The target was a DUF6932 family protein from Streptomyces.

Target sequence: MEVTTISRFCGTDIYDYSRYRFVADGAGGTVHGGRSLIPPLTSGGMLPVGRHSATLEEIHDVFVVQAPHPTHRQRLYSALELYVALVRDLLPRATLWVDGGFCTHKAAPPADIDLVLFASRRLVQHFDQERWTRMNQLITLQNLTAMVPHTVERRVQPMGGLIDAFLAEEGNADDVALWDYNWSLVKDADGKIVDGERKGYLEVGL

Starting nanobody, numbered sequentially along the chain: QVQLVESGGGLVQVGGSLRLSCVVSGSLFFNFNMGWYRQAPGKRREMVADIGNNFETKYAGSVKGRFTISRDNAKKTSYLQMNNVKPEDTGVYYCRLGAFGDYWGQGTQVTVSS

Predicted structure:
Amino acid sequence: MEVTTISRFCGTDIYDYSRYRFVADGAGGTVHGGRSLIPPLTSGGMLPVGRHSATLEEIHDVFVVQAPHPTHRQRLYSALELYVALVRDLLPRATLWVDGGFCTHKAAPPADIDLVLFASRRLVQHFDQERWTRMNQLITLQNLTAMVPHTVERRVQPMGGLIDAFLAEEGNADDVALWDYNWSLVKDADGKIVDGERKGYLEVGL
Amino acid sequence: QVQLVESGGGLVQVGGSLRLSCVVSGSLFFNFNMGWYRQAPGKRREMVADIGNNFETKYAGSVKGRFTISRDNAKKTSYLQMNNVKPEDTGVYYCRLGAFGDYWGQGTQVTVSS
């Protein structure tokens, strides 16, 4: 019998936002809806608080070319490019929120890119089985049953594990609040929330 | 905030059928496993059925072949079809969204009577 330790949500933890209501301070707001450059990173190597619009080209420049481990990060970026192409084939319009260690200049190489894919509720509501099968290839899956003599529960991430992705609904205020809260959290090396600290994340229009 | 609301519980005769529903408020439904658990008085809550966001299913041995779990992503709803019910199926049934920090519904009572 193969024994696989179940590491529940080892790449991304999601917290109930009703317990940790985001409170914006009066400084450092980010302009949304217009094109903007990725702002300079903080001294800790993180994005400043806010949701920052970016193009894939800007992301490559800041988080691959200018970042530690550019060869490694190029592999992650190539997975992001393919991911975006597959999303465009499935959805006529979507928005990605991009976060995780990839969106930092920390010395440790990131394992993946963390994404939330915001899709139209009306489109998703009318997906047939074939479209849901394609969507499932673009989101992180839980609990796989192996076909051979063992049953194994684990997370299966898109793009060979290089993308960790979640699906959310455009225009849903609760979804927006949930992911804005979670993508603003600062976590220490052990994955624990650093109380009182906040950071930014990226938004890419597709 | 994420809410899970069960419905469809009630009184059912031995050998009968009942369908439970659980509606989830929000997109966490798409990303995580749904499950049904039950608790009889004086016993601990036990797994009845799980379904992954990839639609793979698992069942407790005591319900395999009689119960079917399903999910409808368009409605953000998980279903438990209970067929050929037995007295030991009596209890409060809870739906579960298997995200870190588990989300649970308030429960719906199922009572199997002869």

All structures and binding effects described here were predicted by computation rather than measured in a laboratory.

## Variant 1: F30M and R96H

Together, F30M in CDR1 and R96H in CDR3 were expected to reduce affinity greatly. Phe30 had nestled against the target's Val124, Trp132, Leu167 and Glu169, while Arg96 had no consistent partner. The variant could not be placed reliably. Flexible methionine may have replaced the ring poorly, but R96H could also have been responsible.

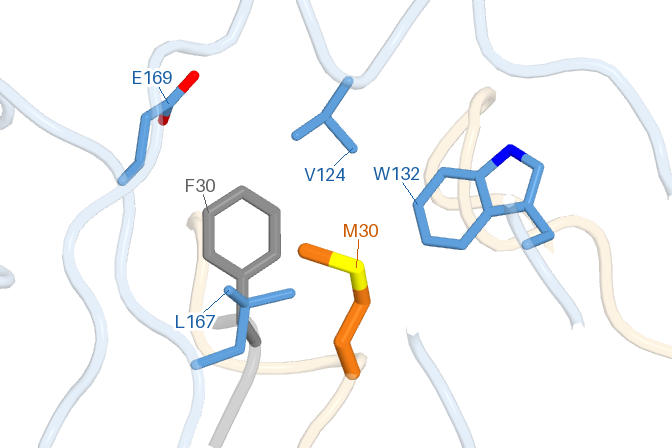
F30M near target Val124, Trp132, Leu167 and Glu169, with the old side chain gray, the new one orange and target residues blue. Dashes in these pictures mark polar contacts in a single prediction; the text follows the consensus of the predictions, so the two can differ.

## Variant 2: F100L

The CDR3 mutation F100L was expected to reduce affinity. Phe100 had rested on target Phe9, and leucine reached Ile6, Phe166 and Trp179 as well. However, the nanobody shifted, and although CDR2 gained contacts, CDR1 lost some with target Ala168, Asp175 and Leu178. Those losses may have outweighed the gains.

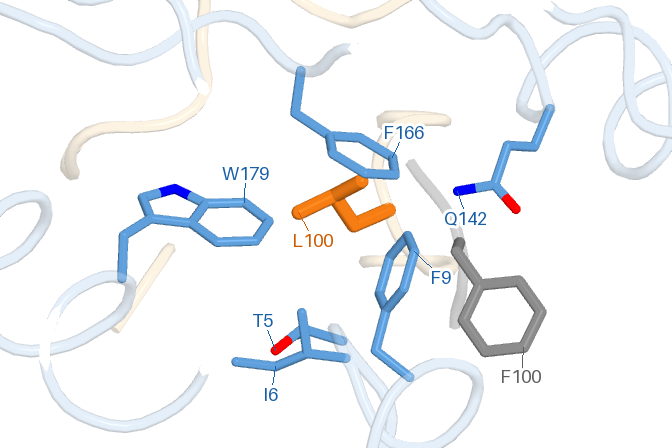
F100L near target Ile6, Phe9, Phe166 and Trp179, with the old binder laid onto the new pose.

## Variant 3: F32I

A large drop in affinity was expected from F32I in CDR1. Phe32 had lain against target Phe9, Gln142 and Phe166, and with isoleucine no dependable binding position emerged. A branched side chain, though hydrophobic, may have fitted these aromatic neighbors less well than a flat ring.

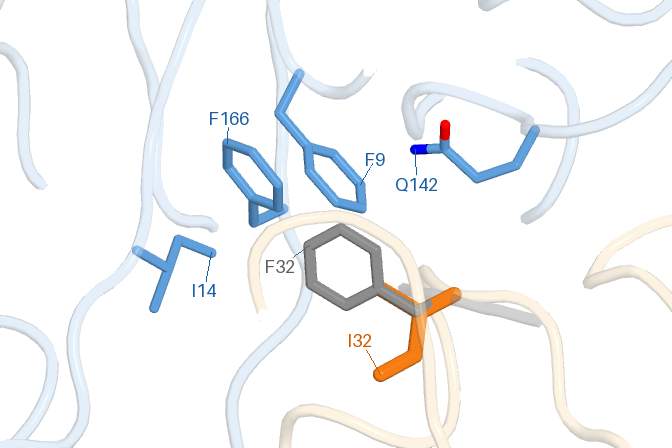
F32I overlaid on the earlier pose, near target Phe9, Gln142 and Phe166.

## Variant 4: F100P

F100P was expected to enhance affinity. Proline kept the contact with target Phe9 and added Ile14 and Tyr15. Elsewhere, the backbone of binder Gln1 gained a hydrogen bond to target Asp174, while Phe30 left target Val124 and Asn33 left target Gln142. Proline's compact ring may have suited this surface while stiffening CDR3. This variant became the parent sequence.

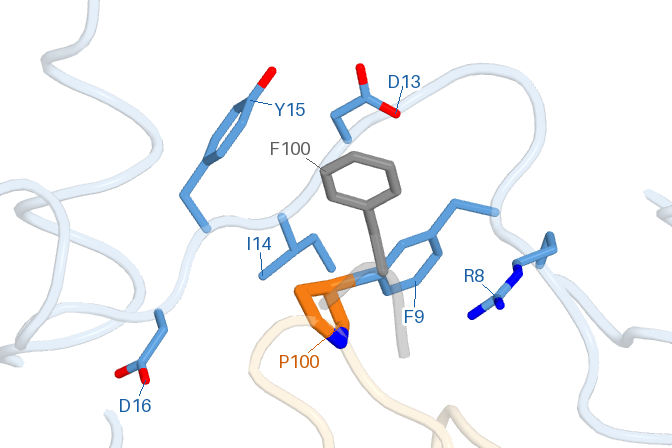
F100P near target Phe9, Ile14 and Tyr15.

## Variant 5: S27D and P100L

Combining S27D in CDR1 with P100L was expected to reduce affinity sharply. Ser27 had hydrogen-bonded to target Asp175 and the Leu167 backbone, and the variant's placement was uncertain. Aspartate could have been repelled by Asp175, but the favorable proline was also gone, so the causes could not be separated.

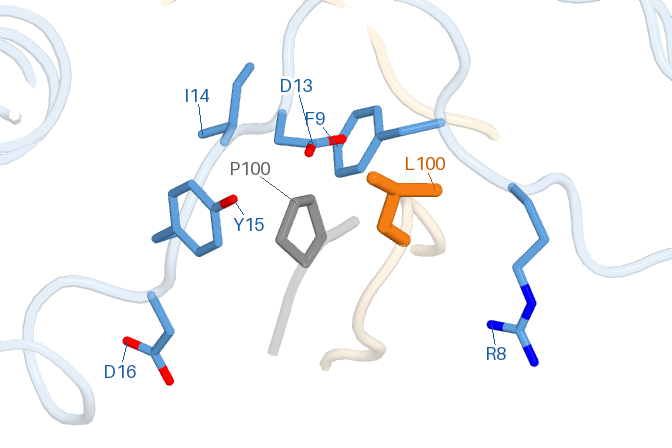
P100L overlaid on the earlier pose, near target Phe9, Ile14 and Tyr15.

## Variant 6: D50E and P100I

D50E in CDR2, paired with P100I, was expected to lower affinity. The longer Glu50 kept aspartate's contact with target Leu144 and added hydrogen bonds to Thr145. Ile100, however, only grazed target Ile14 and Asp16, and in the shifted complex Asn53 lost its bond to the target's Gln142 backbone. The new bonds apparently did not make up for these losses.

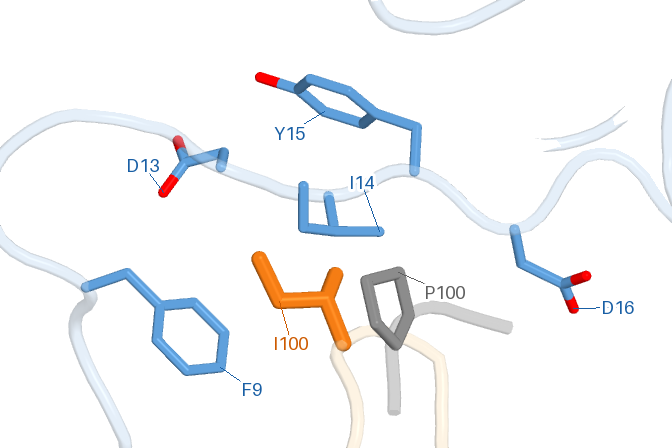
P100I near target Phe9, Ile14, Tyr15 and Asp16.

## Variant 7: G26K and G52P

With G26K in CDR1 and G52P in CDR2, affinity was expected to fall steeply. Gly26 had skimmed target Asn172 and Asp175, and Gly52 had skimmed Gln142 and Leu144. No reliable complex was modelled. Such faint contacts explained little, but glycine permits backbone shapes that other residues resist, so either loop may have been distorted.

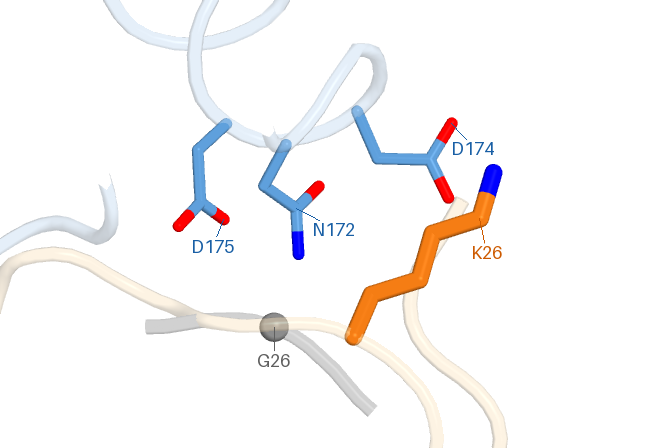
G26K overlaid on the earlier pose, near target Asn172, Asp174 and Asp175.

## Variant 8: S27V and N31M

The CDR1 pair S27V and N31M was expected to reduce affinity greatly. Both original residues had hydrogen-bonded to the target's Leu167 backbone, and Asn31 had also leaned on Phe166. The variant found no convincing position, possibly because nonpolar replacements could not satisfy that strand's polar backbone.

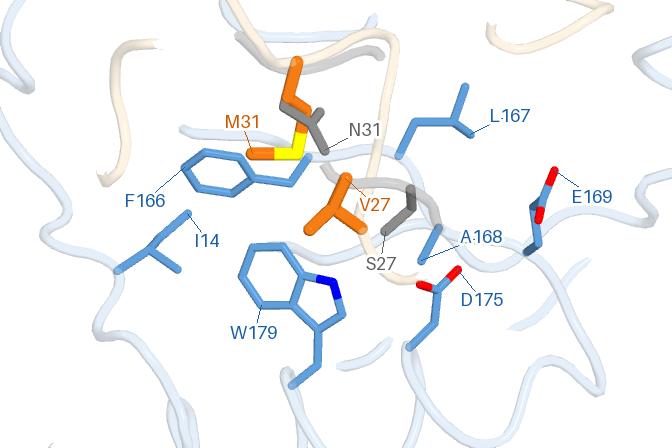
S27V and N31M overlaid on the earlier pose, near target Phe166, Leu167 and Asp175.

## Variant 9: L28Q and N33R

Reduced affinity was expected for L28Q with N33R, both in CDR1. Gln28 still touched target Leu178, though glutamine is a less natural partner for it than leucine. Arg33 kept asparagine's contact with target Leu144, bonded to its backbone and reached Thr145. Yet the nanobody moved, separating Phe30 from target Glu169 and Asp50 from Leu144, and bringing Glu56 near the like-charged target Glu153. Either mutation could have caused this.

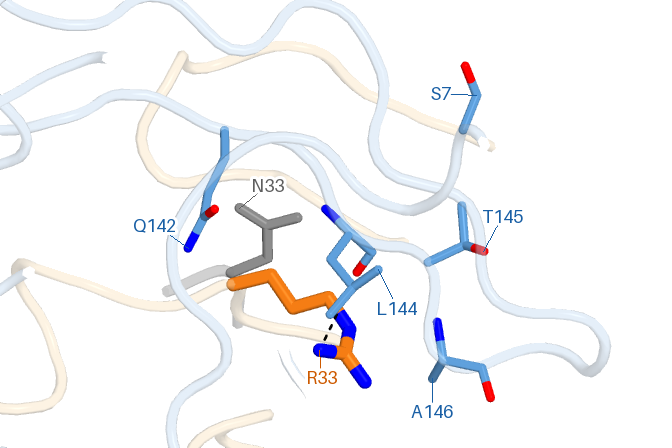
N33R near target Gln142, Leu144 and Thr145.

## Variant 10: N53D

On its own, N53D in CDR2 was expected to reduce affinity substantially. Asn53 had touched target Leu141 and hydrogen-bonded to the backbone of Thr140 and Gln142. The variant could not be positioned with confidence. Aspartate has nearly the same shape but is charged and cannot donate hydrogen bonds, which plausibly made it a poor partner for backbone carbonyls.

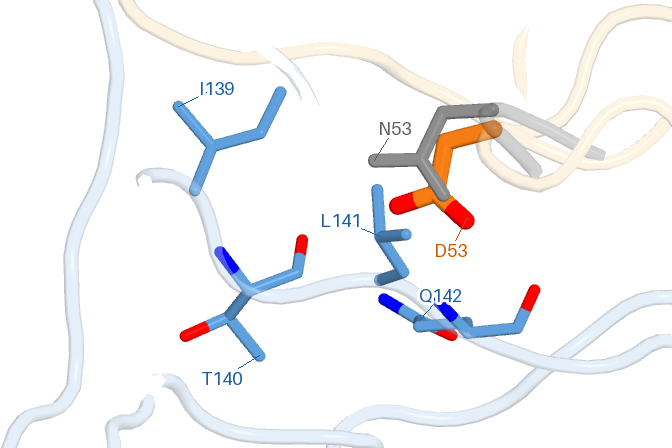
N53D overlaid on the earlier pose, near target Thr140, Leu141 and Gln142.

## Variant 11: F32Y and P100L

F32Y with P100L was expected to weaken affinity greatly. In the parent sequence, both positions had met target Phe9 and Ile14. The variant bound in a different arrangement, with Tyr32 lacking a stable partner and Leu100 against target Ile6 and Phe166. Since leucine had already been unfavorable at position 100, tyrosine's hydroxyl could not be singled out.

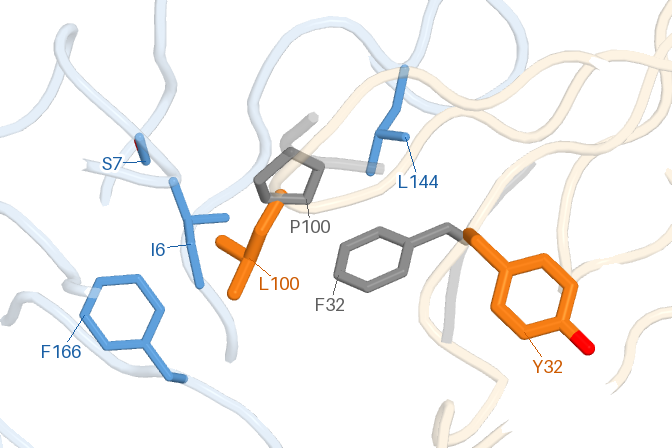
F32Y and P100L near target Ile6 and Phe166, with the old binder laid onto the new pose.

## Variant 12: F32A

F32A was expected to reduce affinity. Alanine gave up the ring's contacts with target Phe9 and Ile14, probably leaving that hydrophobic surface uncovered. The nanobody shifted, and Asp50 picked up target Met147. The contacts did not explain why alanine cost less here than isoleucine had in the starting design.

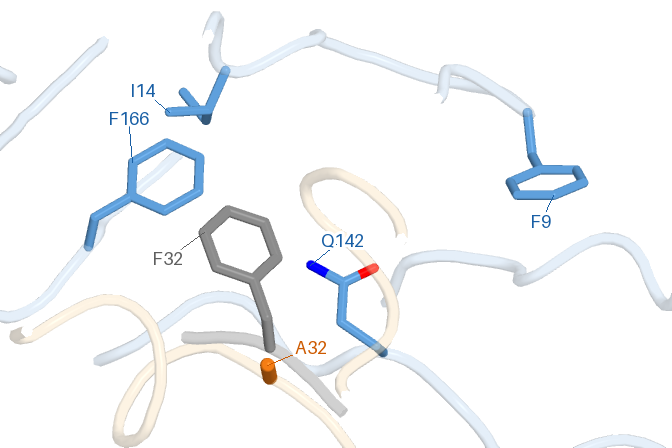
F32A near target Phe9, Ile14 and Phe166.

## Variant 13: F32W and E56I

A large loss of affinity was expected when F32W accompanied E56I in CDR2. No trustworthy complex emerged. Tryptophan may have been too bulky beside target Phe9 and Ile14. Glu56 had only brushed target Asn143 and Leu144, but the loss of its charge could also have mattered.

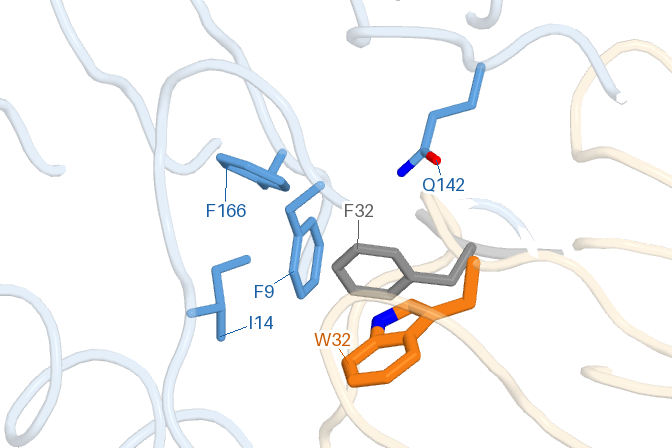
F32W overlaid on the earlier pose, near target Phe9, Ile14 and Phe166.

## Variant 14: S27A

S27A alone was expected to reduce affinity greatly. Alanine sat against target Ala168 and Glu169, but serine's hydrogen bonds to Asp175 and the Leu167 backbone disappeared. As the nanobody shifted, Phe30 left target Glu169 and Phe32 left target Ile14. Since the mutation removed only a hydroxyl, that group probably helped hold CDR1 in place.

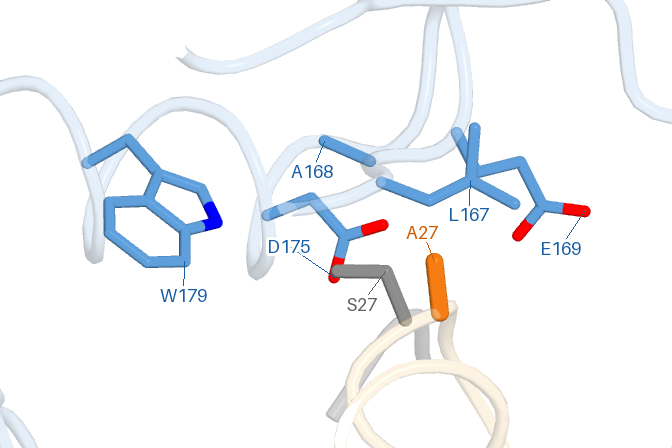
S27A near target Leu167, Ala168, Glu169 and Asp175.

## Variant 15: F30Y and N33G

Together, F30Y and N33G were expected to enhance affinity greatly. Tyr30 preserved the ring's contacts with target Trp132, Leu167 and Glu169 and added hydrogen bonds to Arg121 and Glu169. Gly33 retained only a light touch on target Leu144. The nanobody shifted, and Asn53 and Asn54 gained backbone-to-backbone bonds with target Gln142, although Ser27 lost its bond to Leu167.

Tyrosine's hydroxyl seemed to suit the charged rim of this hydrophobic patch, and glycine may have made room for CDR2 to settle, but neither mutation was tried alone. This variant became the parent sequence, retaining Pro100.

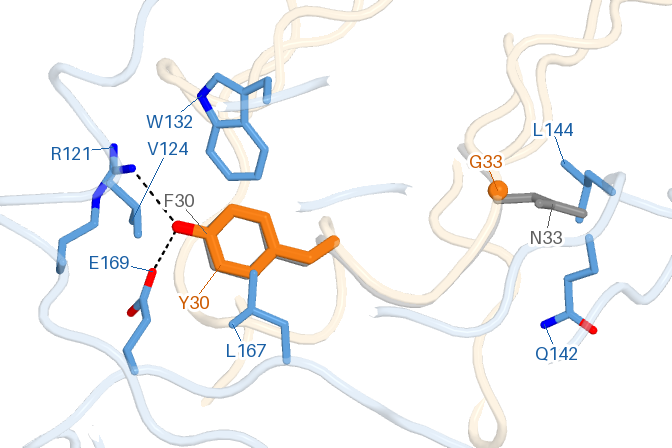
F30Y and N33G near target Arg121, Trp132, Leu144 and Glu169.

## Variant 16: N53Q

N53Q was expected to reduce affinity. Glutamine still touched target Leu141 and bonded to the Thr140 and Gln142 backbone, and new bonds formed from its own backbone to target Asn136 and from Tyr37 to target Ala146. However, positions 53 and 54 lost their backbone pairing with Gln142, and Asp50 left target Leu144. The longer amide probably nudged CDR2 out of register.

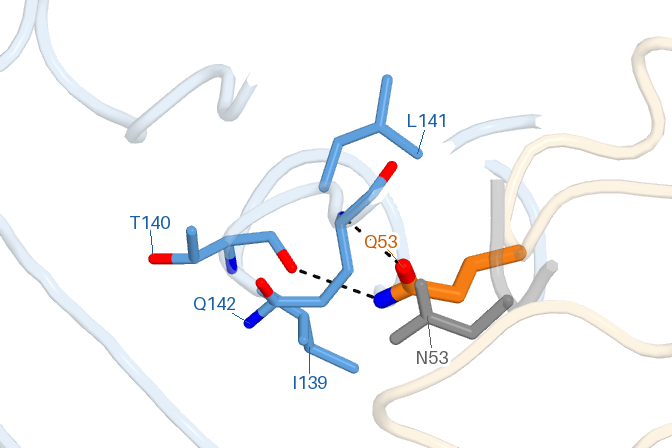
N53Q near target Thr140, Leu141 and Gln142.

## What the predictions favored

The best design was variant 15, carrying F30Y, N33G and F100P, with a confidently modelled interface and much higher expected affinity than the start.

Final sequence: QVQLVESGGGLVQVGGSLRLSCVVSGSLFYNFGMGWYRQAPGKRREMVADIGNNFETKYAGSVKGRFTISRDNAKKTSYLQMNNVKPEDTGVYYCRLGAPGDYWGQGTQVTVSS

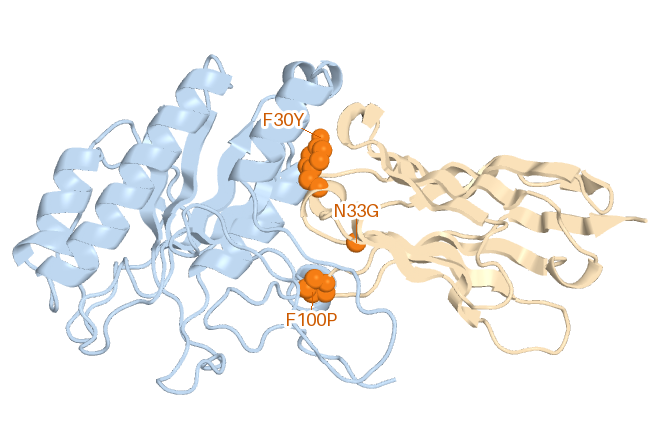
The final complex, with the target pale blue, the binder pale orange and side chains that differ from the start as orange spheres.

In CDR1, the predictions favored a small hydroxyl at position 27 facing target Asp175, and phenylalanine at 32 against target Ile14. Tyrosine at 30, spanning the target's Trp132 patch and its charged neighbors Arg121 and Glu169, was favored in combination with glycine at 33. Leu28 and Asn31 met target Leu178 and the Phe166–Leu167 strand, though neither was changed alone.

In CDR2, the target's Thr140–Gln142 loop favored a short, neutral amide at 53, with backbone pairing from positions 53 and 54. In CDR3, compact proline at 100 suited the surface around target Ile14.

The predictions argued against removing the hydroxyl at 27, losing the ring at 32, adding negative charge or length at 53, and placing leucine at 100. Extra contacts at one position were generally not favored when they came with losses elsewhere in CDR1 or CDR2.